Questions and answers on a minibinder for a Crp/Fnr family transcriptional regulator

The target is a Crp/Fnr family transcriptional regulator, shown here as a sequence that may be one domain of it: MDFDLVSCEFRKVTFSKGEDIYLQHDNADCFYFIDNGLIALNRLLLNGKEVLSRVYSCEQYFGYRTLLSGQTYHVGAKALTDVTLTKIHIVNLDAFFQNNINFIRFLMSEMATELRHAEIRLSKMPSHSVELRVIDSMIDLVKVDATYNWTYREIASHCGCSTETVIRVSKKLKTSHLMEGKNTQKSFDIEKLYHERMRLAML
The starting design is a minibinder of 79 residues, and the first incumbent: MSDFKLYGFTEEEVEEILKKAEKLMKKVKDPKKKNRLKALYFMAKDYYEEFRENPSASFLGYGLAYYVKKAKRRIKELE

The predicted pose of the binder on its target:
Amino acid sequence: MDFDLVSCEFRKVTFSKGEDIYLQHDNADCFYFIDNGLIALNRLLLNGKEVLSRVYSCEQYFGYRTLLSGQTYHVGAKALTDVTLTKIHIVNLDAFFQNNINFIRFLMSEMATELRHAEIRLSKMPSHSVELRVIDSMIDLVKVDATYNWTYREIASHCGCSTETVIRVSKKLKTSHLMEGKNTQKSFDIEKLYHERMRLAML
Amino acid sequence: MSDFKLYGFTEEEVEEILKKAEKLMKKVKDPKKKNRLKALYFMAKDYYEEFRENPSASFLGYGLAYYVKKAKRRIKELE
């Protein structure tokens, strides 16, 4: 970690693929740095469906929004791979803010950028075809981790459409040789996806 | 006062680091090392493009500097 944080306690923790780090509405007194692996943040909706809000990879922080806004986690966090995390426990919040100003500035950067990306995703719902949204989600997820096998369900949850829709789009991409493999071992080429995305936007 | 001096990098330095990362991503054979450099590259590139569109948003520079520093460190380890 590059910030030499003070007024907090550190503990290295590990989770296996599929384990929850914390659940939505759990009491929040810590945040995390990713030493290795892939983390998904999921929001559970009132209708029981889960939405993939964000993904984080190594060298990123997550769970810090509750430091600024509340006492409980707004979303759940789940390990998509085996992960090694540094758990950062805050004993006194005012002291933490006073003694770690450069880190707080960094978190403001992260929050502002995440807000901008969320606003862009929202603008796509009325203006883009579902095919464009699926391709944009594939690009966004592969940029985070190109070796992880993003499932059709994860892609659907990220772009706000049904898994069946993602499967149909994927079949089209395979027919055009822009995507290879099966659900259990998919391969994407960012450059080819980006070119197809630009082609479709012109229609 | 302007540009990237408050963050420890000039625009030219950021662009040079991004270009080096792009070249190394094509050369590095270890999938794990390649994937990690690629993720840092895209984070830094995203911040850089947003900052160029809105250079008066000085707080974006802290995120930019973070990912540029990490990419630079990774490049040095892989060279």
Everything said below about structure and binding comes from computer prediction; none of it has been measured in a laboratory.

Start with E53V on the binder's helix 2. In the incumbent, E53 has no steady contact with the target, though the target's R116 is in the neighborhood. The substitution trades a negative charge for a small greasy side chain. Does the interface notice?
Result: The design ranks level with the incumbent, which stays. V53 has no steady target contact either, so there is little at this position for the change to disturb.

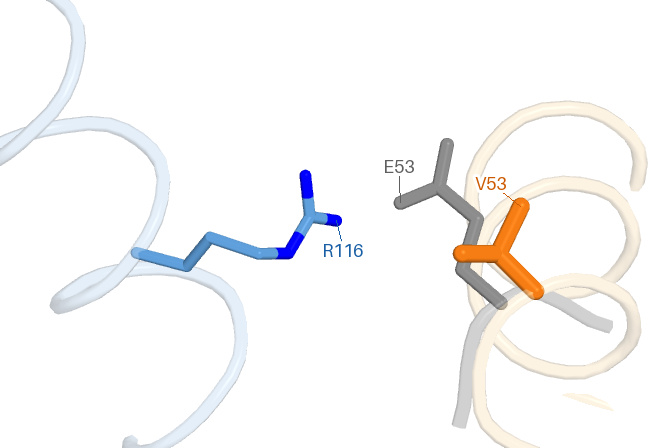
Close-up of E53V, with the old side chain in gray, the new one in orange and the target's R116 in blue. These views use one predicted model apiece and draw its polar contacts as dashes; a bond that most other predictions lack is treated as absent in the text.

The next design carries M43G, also on helix 2. M43 makes only slight contact with the target's Q60 and E110. Glycine removes the side chain altogether and tends to loosen a helix. What follows from that?
Result: M43G is computed to be unfavorable, and the incumbent stays. The binder settles in a different pose, with G43 just grazing the target's K143. Losing the side chain and gaining backbone freedom may both contribute, but the changed pose makes a purely local explanation unsafe.

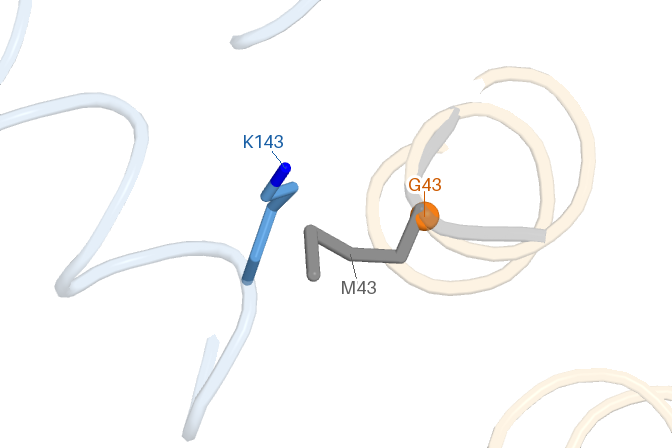
Close-up of M43G, with the old binder laid onto the new pose and the target's K143 drawn.

Now consider Y47F on helix 2. The side chain of Y47 hydrogen-bonds to the target's E110 and to the backbone of S109 and E110, while resting against S109 and T113. Phenylalanine keeps the ring and drops the hydroxyl. Is the ring enough?
Result: This design scores below the incumbent, which is kept. F47 still lies against S109, E110 and T113, but all the hydrogen bonds are gone. The likely reason is that the hydroxyl matters in this polar patch, where a ring alone cannot replace it.

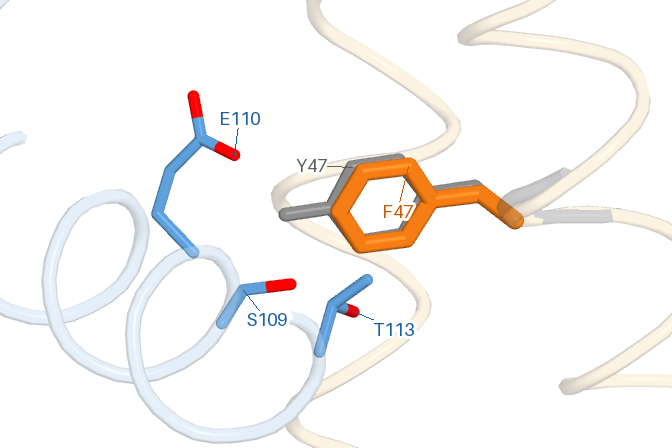
Close-up of Y47F beside the target's S109, E110 and T113.

L60D puts a negative charge on helix 3. L60 touches the target's S109 and T113 only lightly. Does it matter whether this edge residue is greasy or acidic?
Result: The incumbent and the new design come out about even, so L60 remains. D60 keeps the same light contact with S109 and T113, which suggests that the position carries little of the predicted binding.

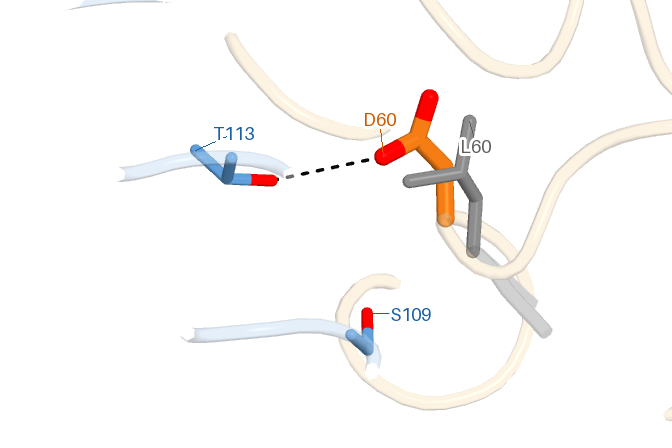
Close-up of L60D near the target's S109 and T113.

Two aromatic residues change together in F42Y/Y62W. On helix 2, F42 sits against the target's K143 and I190; on helix 3, Y62 sits against R105. One substitution adds a hydroxyl, the other enlarges the ring system. What does the pair do?
Result: There is no clear change in rank, and neither substitution is carried forward. Both new side chains keep the contacts of the old ones. Nearby, the binder's D46 gives up its hydrogen bond to the target's H117 and forms a salt bridge with K143 instead. The aromatic character survives at both positions, which may be why the outcome hardly moves.

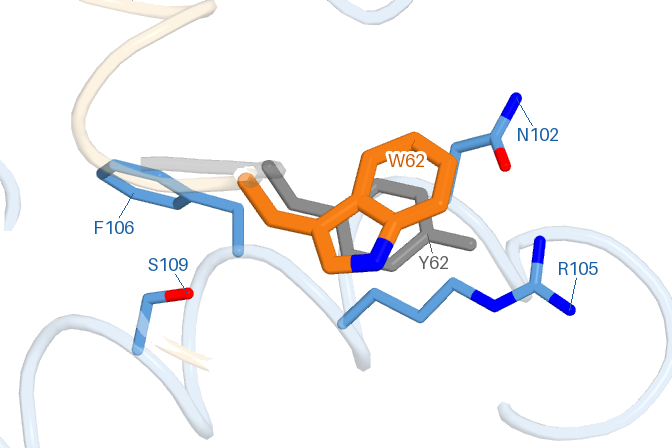
Close-up of Y62W, with the target's N102, R105, F106 and S109 drawn.

Another pair on helix 2 is K38R/E50Q. K38 only brushes the target's A146. E50 hydrogen-bonds to T113 and lies against R116. Arginine keeps the positive charge at 38, while glutamine removes the negative one at 50. Is the pair a gain or a loss?
Result: K38R/E50Q is computed to be favorable, and the design becomes the incumbent, so R38 and Q50 are carried forward. The contacts do not explain why: R38 still only brushes A146, and Q50 keeps both the hydrogen bond to T113 and the contact with R116. Nor can the gain be assigned to one substitution.

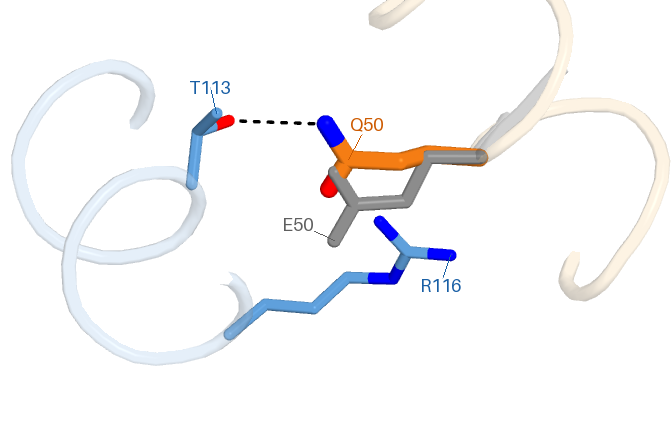
Close-up of E50Q beside the target's T113 and R116.

On helix 3, the next design combines L60R/G63M. L60 has its light touch on the target's S109 and T113, and G63 uses its own backbone to hydrogen-bond to S109. How does the surface take two larger side chains here?
Result: The pair is predicted to weaken binding, and the incumbent stays. M63 reaches F106, S109 and E110, but the backbone hydrogen bond is lost and R60 finds no steady contact. Farther off, the binder's N35 loses its contacts with D145 and T147 and its hydrogen bond to the backbone of A146. Extra bulk at 63 may disturb a close approach, though the two substitutions are not separated.

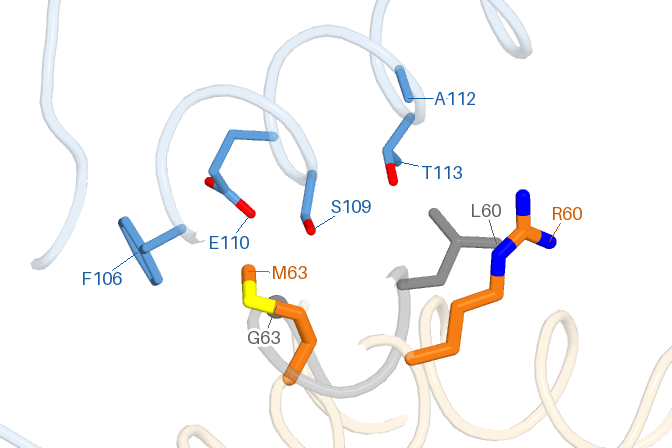
Close-up of G63M and L60R, with the target's F106, S109, E110, A112 and T113 drawn.

Y67H exchanges one ring for another on helix 3. Y67 hydrogen-bonds to the target's Q60 and E110 and lies against both. Histidine is smaller but still polar. Can it do the same job?
Result: It ranks lower than the incumbent, which is retained. H67 keeps the hydrogen bond to E110 but loses the one to Q60, along with the broader contact with both residues. The smaller ring probably covers less of this surface. New contacts, N35 hydrogen-bonding to T147 and Y66 touching D2, do not make up for it.

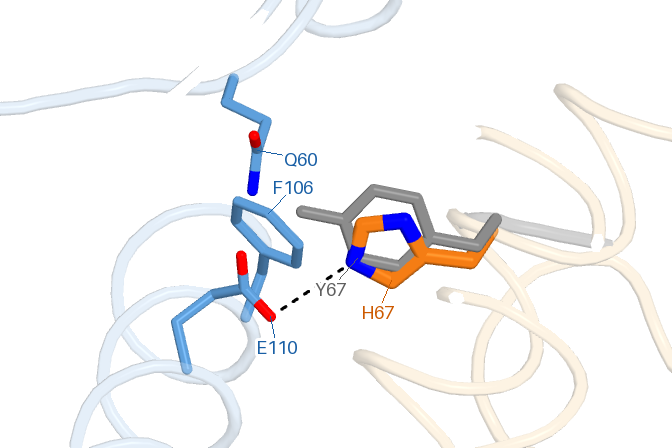
Close-up of Y67H near the target's Q60, F106 and E110.

A71V adds a little bulk on helix 3, at a position where A71 has no steady contact with the target. Does the added bulk count for anything?
Result: Its rank is essentially that of the incumbent, and A71 stays. V71 makes no steady target contact either. The binder's Y66 now also touches D2, without a visible benefit.

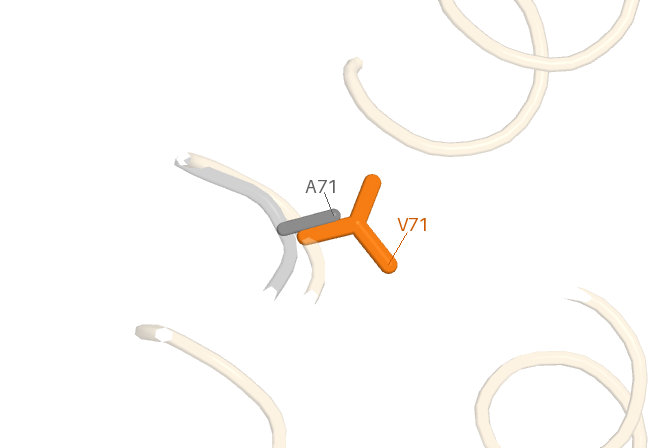
Close-up of A71V, where no target residue is close enough to be drawn.

Y47W/F59L changes two aromatic residues. In the incumbent, Y47 hydrogen-bonds to the target's E110 and T113 and to the backbone of S109 and E110, and F59 on helix 3 rests against A112. What happens with a larger ring at 47 and a smaller greasy group at 59?
Result: The design scores below the incumbent and is set aside. W47 touches S109, E110 and T113 but makes none of the old hydrogen bonds. L59 touches M108 and S109, and its backbone hydrogen-bonds to S109. The loss at 47 resembles that of Y47F and is a plausible cause, but F59L has not been tested alone.

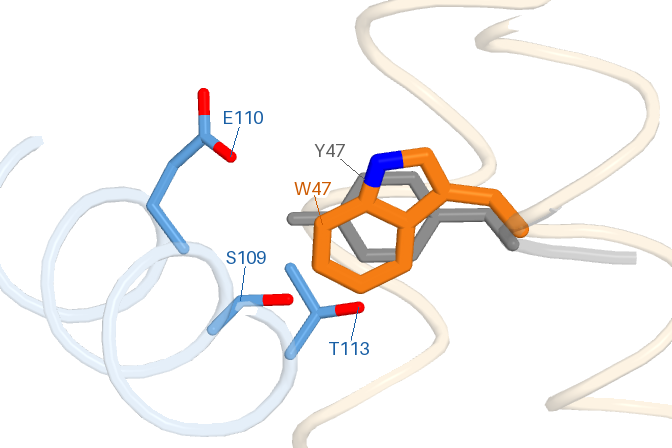
Close-up of Y47W beside the target's S109, E110 and T113.

N35Y/Y67N alters both ends of the contact surface. On helix 2, N35 hydrogen-bonds to the target's D145 and to the backbone of A146, and touches D145 and T147. Y67 has its contacts with Q60 and E110. Can the interface absorb both changes?
Result: The pair ranks far lower, and the incumbent is kept. The model gives no trustworthy placement of this binder, so new contacts cannot be read from it. Both substitutions remove a well-connected side chain, and the blame cannot be divided between them.

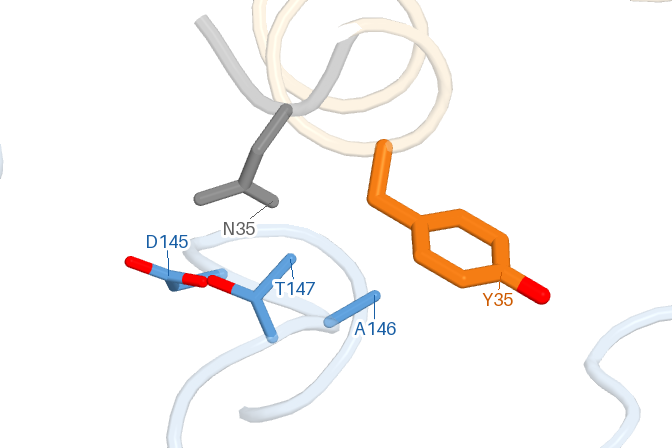
Close-up of N35Y, with the target's D145, A146 and T147 drawn.

R52K swaps one positive side chain for another on helix 2, where R52 makes no steady target contact. Does the kind of positive charge matter here?
Result: The two designs are practically tied, and R52 stays. K52 has no steady contact either, and the charge is unchanged.

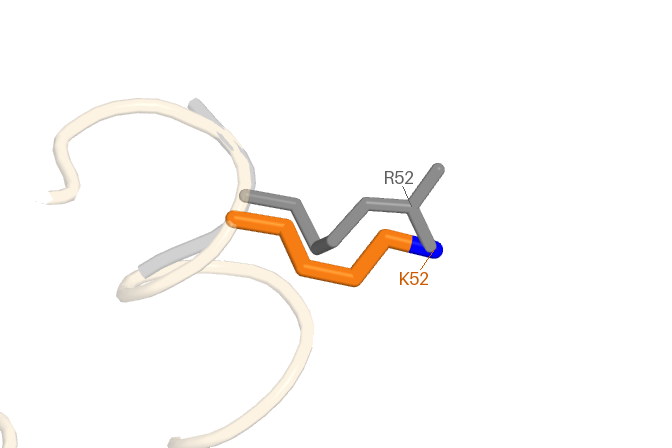
Close-up of R52K, where no target residue is close enough to be drawn.

R74Q removes a positive charge from helix 3. R74 forms a salt bridge with the target's E59. How much does that one charge pair contribute?
Result: Rank is about the same, and R74 stays. Q74 has no steady contact, and Y67 also loses its hydrogen bond to Q60. One possibility is that the binder's K70, which also pairs with E59, makes R74 partly redundant.

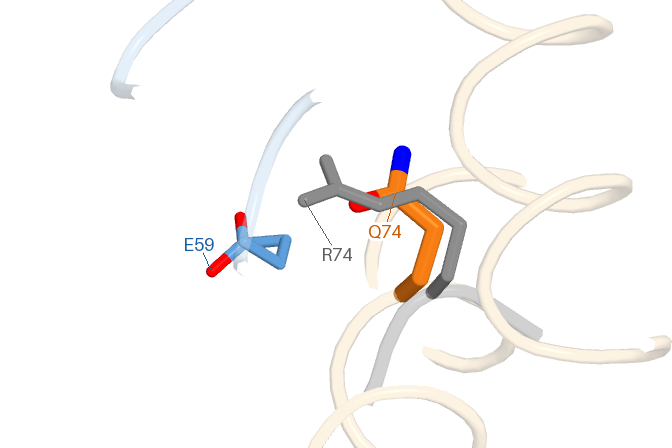
Close-up of R74Q near the target's E59.

R36N shortens a side chain on helix 2 and takes away its charge. In the incumbent, R36 lies against the target's C58. What does the shorter residue do?
Result: This design neither gains nor loses noticeably, so R36 remains. N36 on the binder makes only faint contact with C58 and E59, while the binder's F59 shifts from A112 to R105. The contact given up at C58 seems to be worth little by itself.

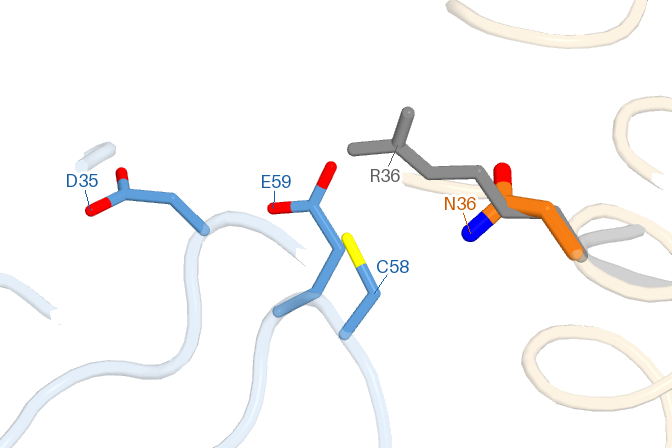
Close-up of R36N near the target's D35, C58 and E59.

M43R returns to position 43, where M43 only grazes the target's Q60 and E110. Arginine is long, charged and able to form several hydrogen bonds. Does the surface have a use for it?
Result: M43R is predicted to strengthen binding and becomes the incumbent, joining R38 and Q50. R43 hydrogen-bonds to S57 and to the backbone of C58, and rests against Q60. Y62 gains contact with F106, while Y67 loses its hydrogen bond to Q60. The likely reason is that a long polar side chain finds partners that methionine cannot use.

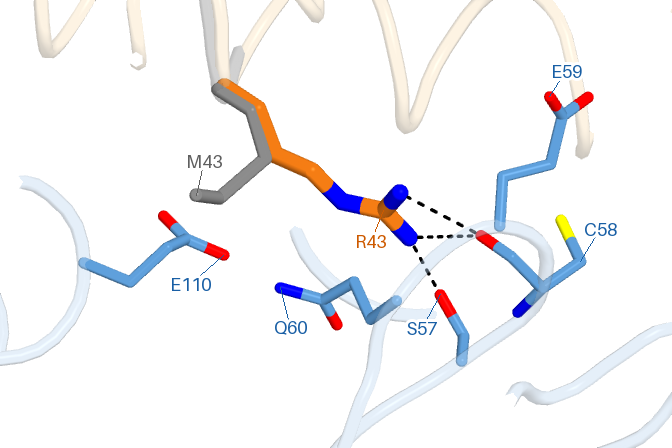
Close-up of M43R, with the target's S57, C58, E59, Q60 and E110 drawn.

R52K comes up again, now in the design that carries R43. R52 still has no steady contact with the target. Does the new background alter the answer?
Result: It does not; the design ranks alongside the incumbent, and R52 stays. K52 also lacks a steady contact, in keeping with a position outside the working interface.

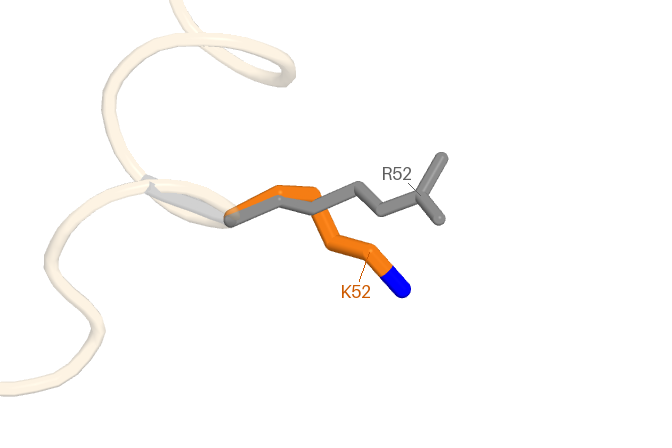
Close-up of R52K in the newer design, where no target residue is close enough to be drawn.

Y62W is now tried by itself. Y62 on helix 3 rests against the target's R105 and F106. Tryptophan offers a larger aromatic surface but no tyrosine hydroxyl. Is the larger surface useful?
Result: The outcome is a near tie, and Y62 is kept. W62 holds on to R105 and F106 and adds contact with N102, yet the extra contact brings no clear gain. Either aromatic residue seems to suit this spot.

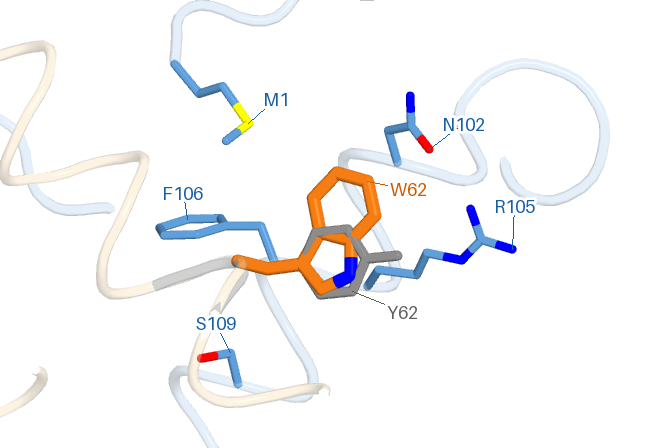
Close-up of Y62W, with the target's M1, N102, R105, F106 and S109 drawn.

The best design is therefore the start with K38R, E50Q and M43R, and it ranks far above the start: MSDFKLYGFTEEEVEEILKKAEKLMKKVKDPKKKNRLRALYFRAKDYYEQFRENPSASFLGYGLAYYVKKAKRRIKELE

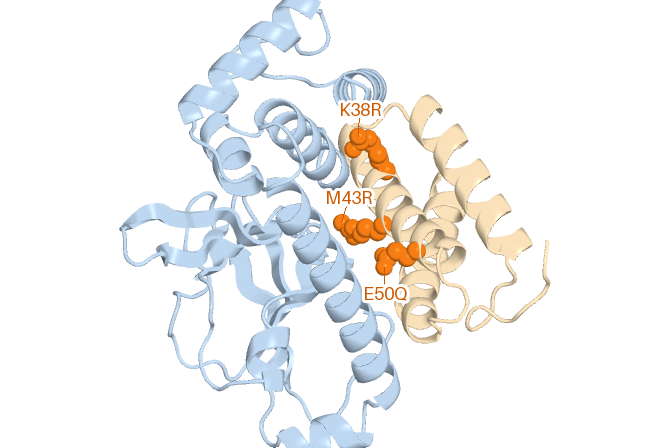
The whole final complex, with the target in pale blue, the binder in pale orange and the side chains that differ from the start as orange spheres.

What does this target want from a binder? The predictions favor a polar, well-connected helix 2. Position 47 wants tyrosine: phenylalanine ranks lower, and so does tryptophan, though that came with F59L. Position 43 wants a long side chain that can hydrogen-bond near S57 and C58; arginine does better than methionine, and glycine does worse. R38 and Q50 are worth keeping as a pair, since their separate effects are unknown.

On helix 3, the predictions favor tyrosine at 67, where it can cover Q60 and E110; histidine is a poorer fit. An aromatic residue suits 62, with tyrosine and tryptophan about equal. Glycine at 63 looks worth keeping for its backbone contact with S109, and asparagine at 35 for its bonds around D145 and A146, but the evidence for both comes from paired substitutions. Positive charge near D2 and E59 fits the chemistry, although R74 alone appears dispensable.

Positions 52, 53 and 71 tolerate the changes tried and offer little leverage. The things to avoid are stripping the hydroxyl from 47, placing glycine at 43, and shrinking the ring at 67.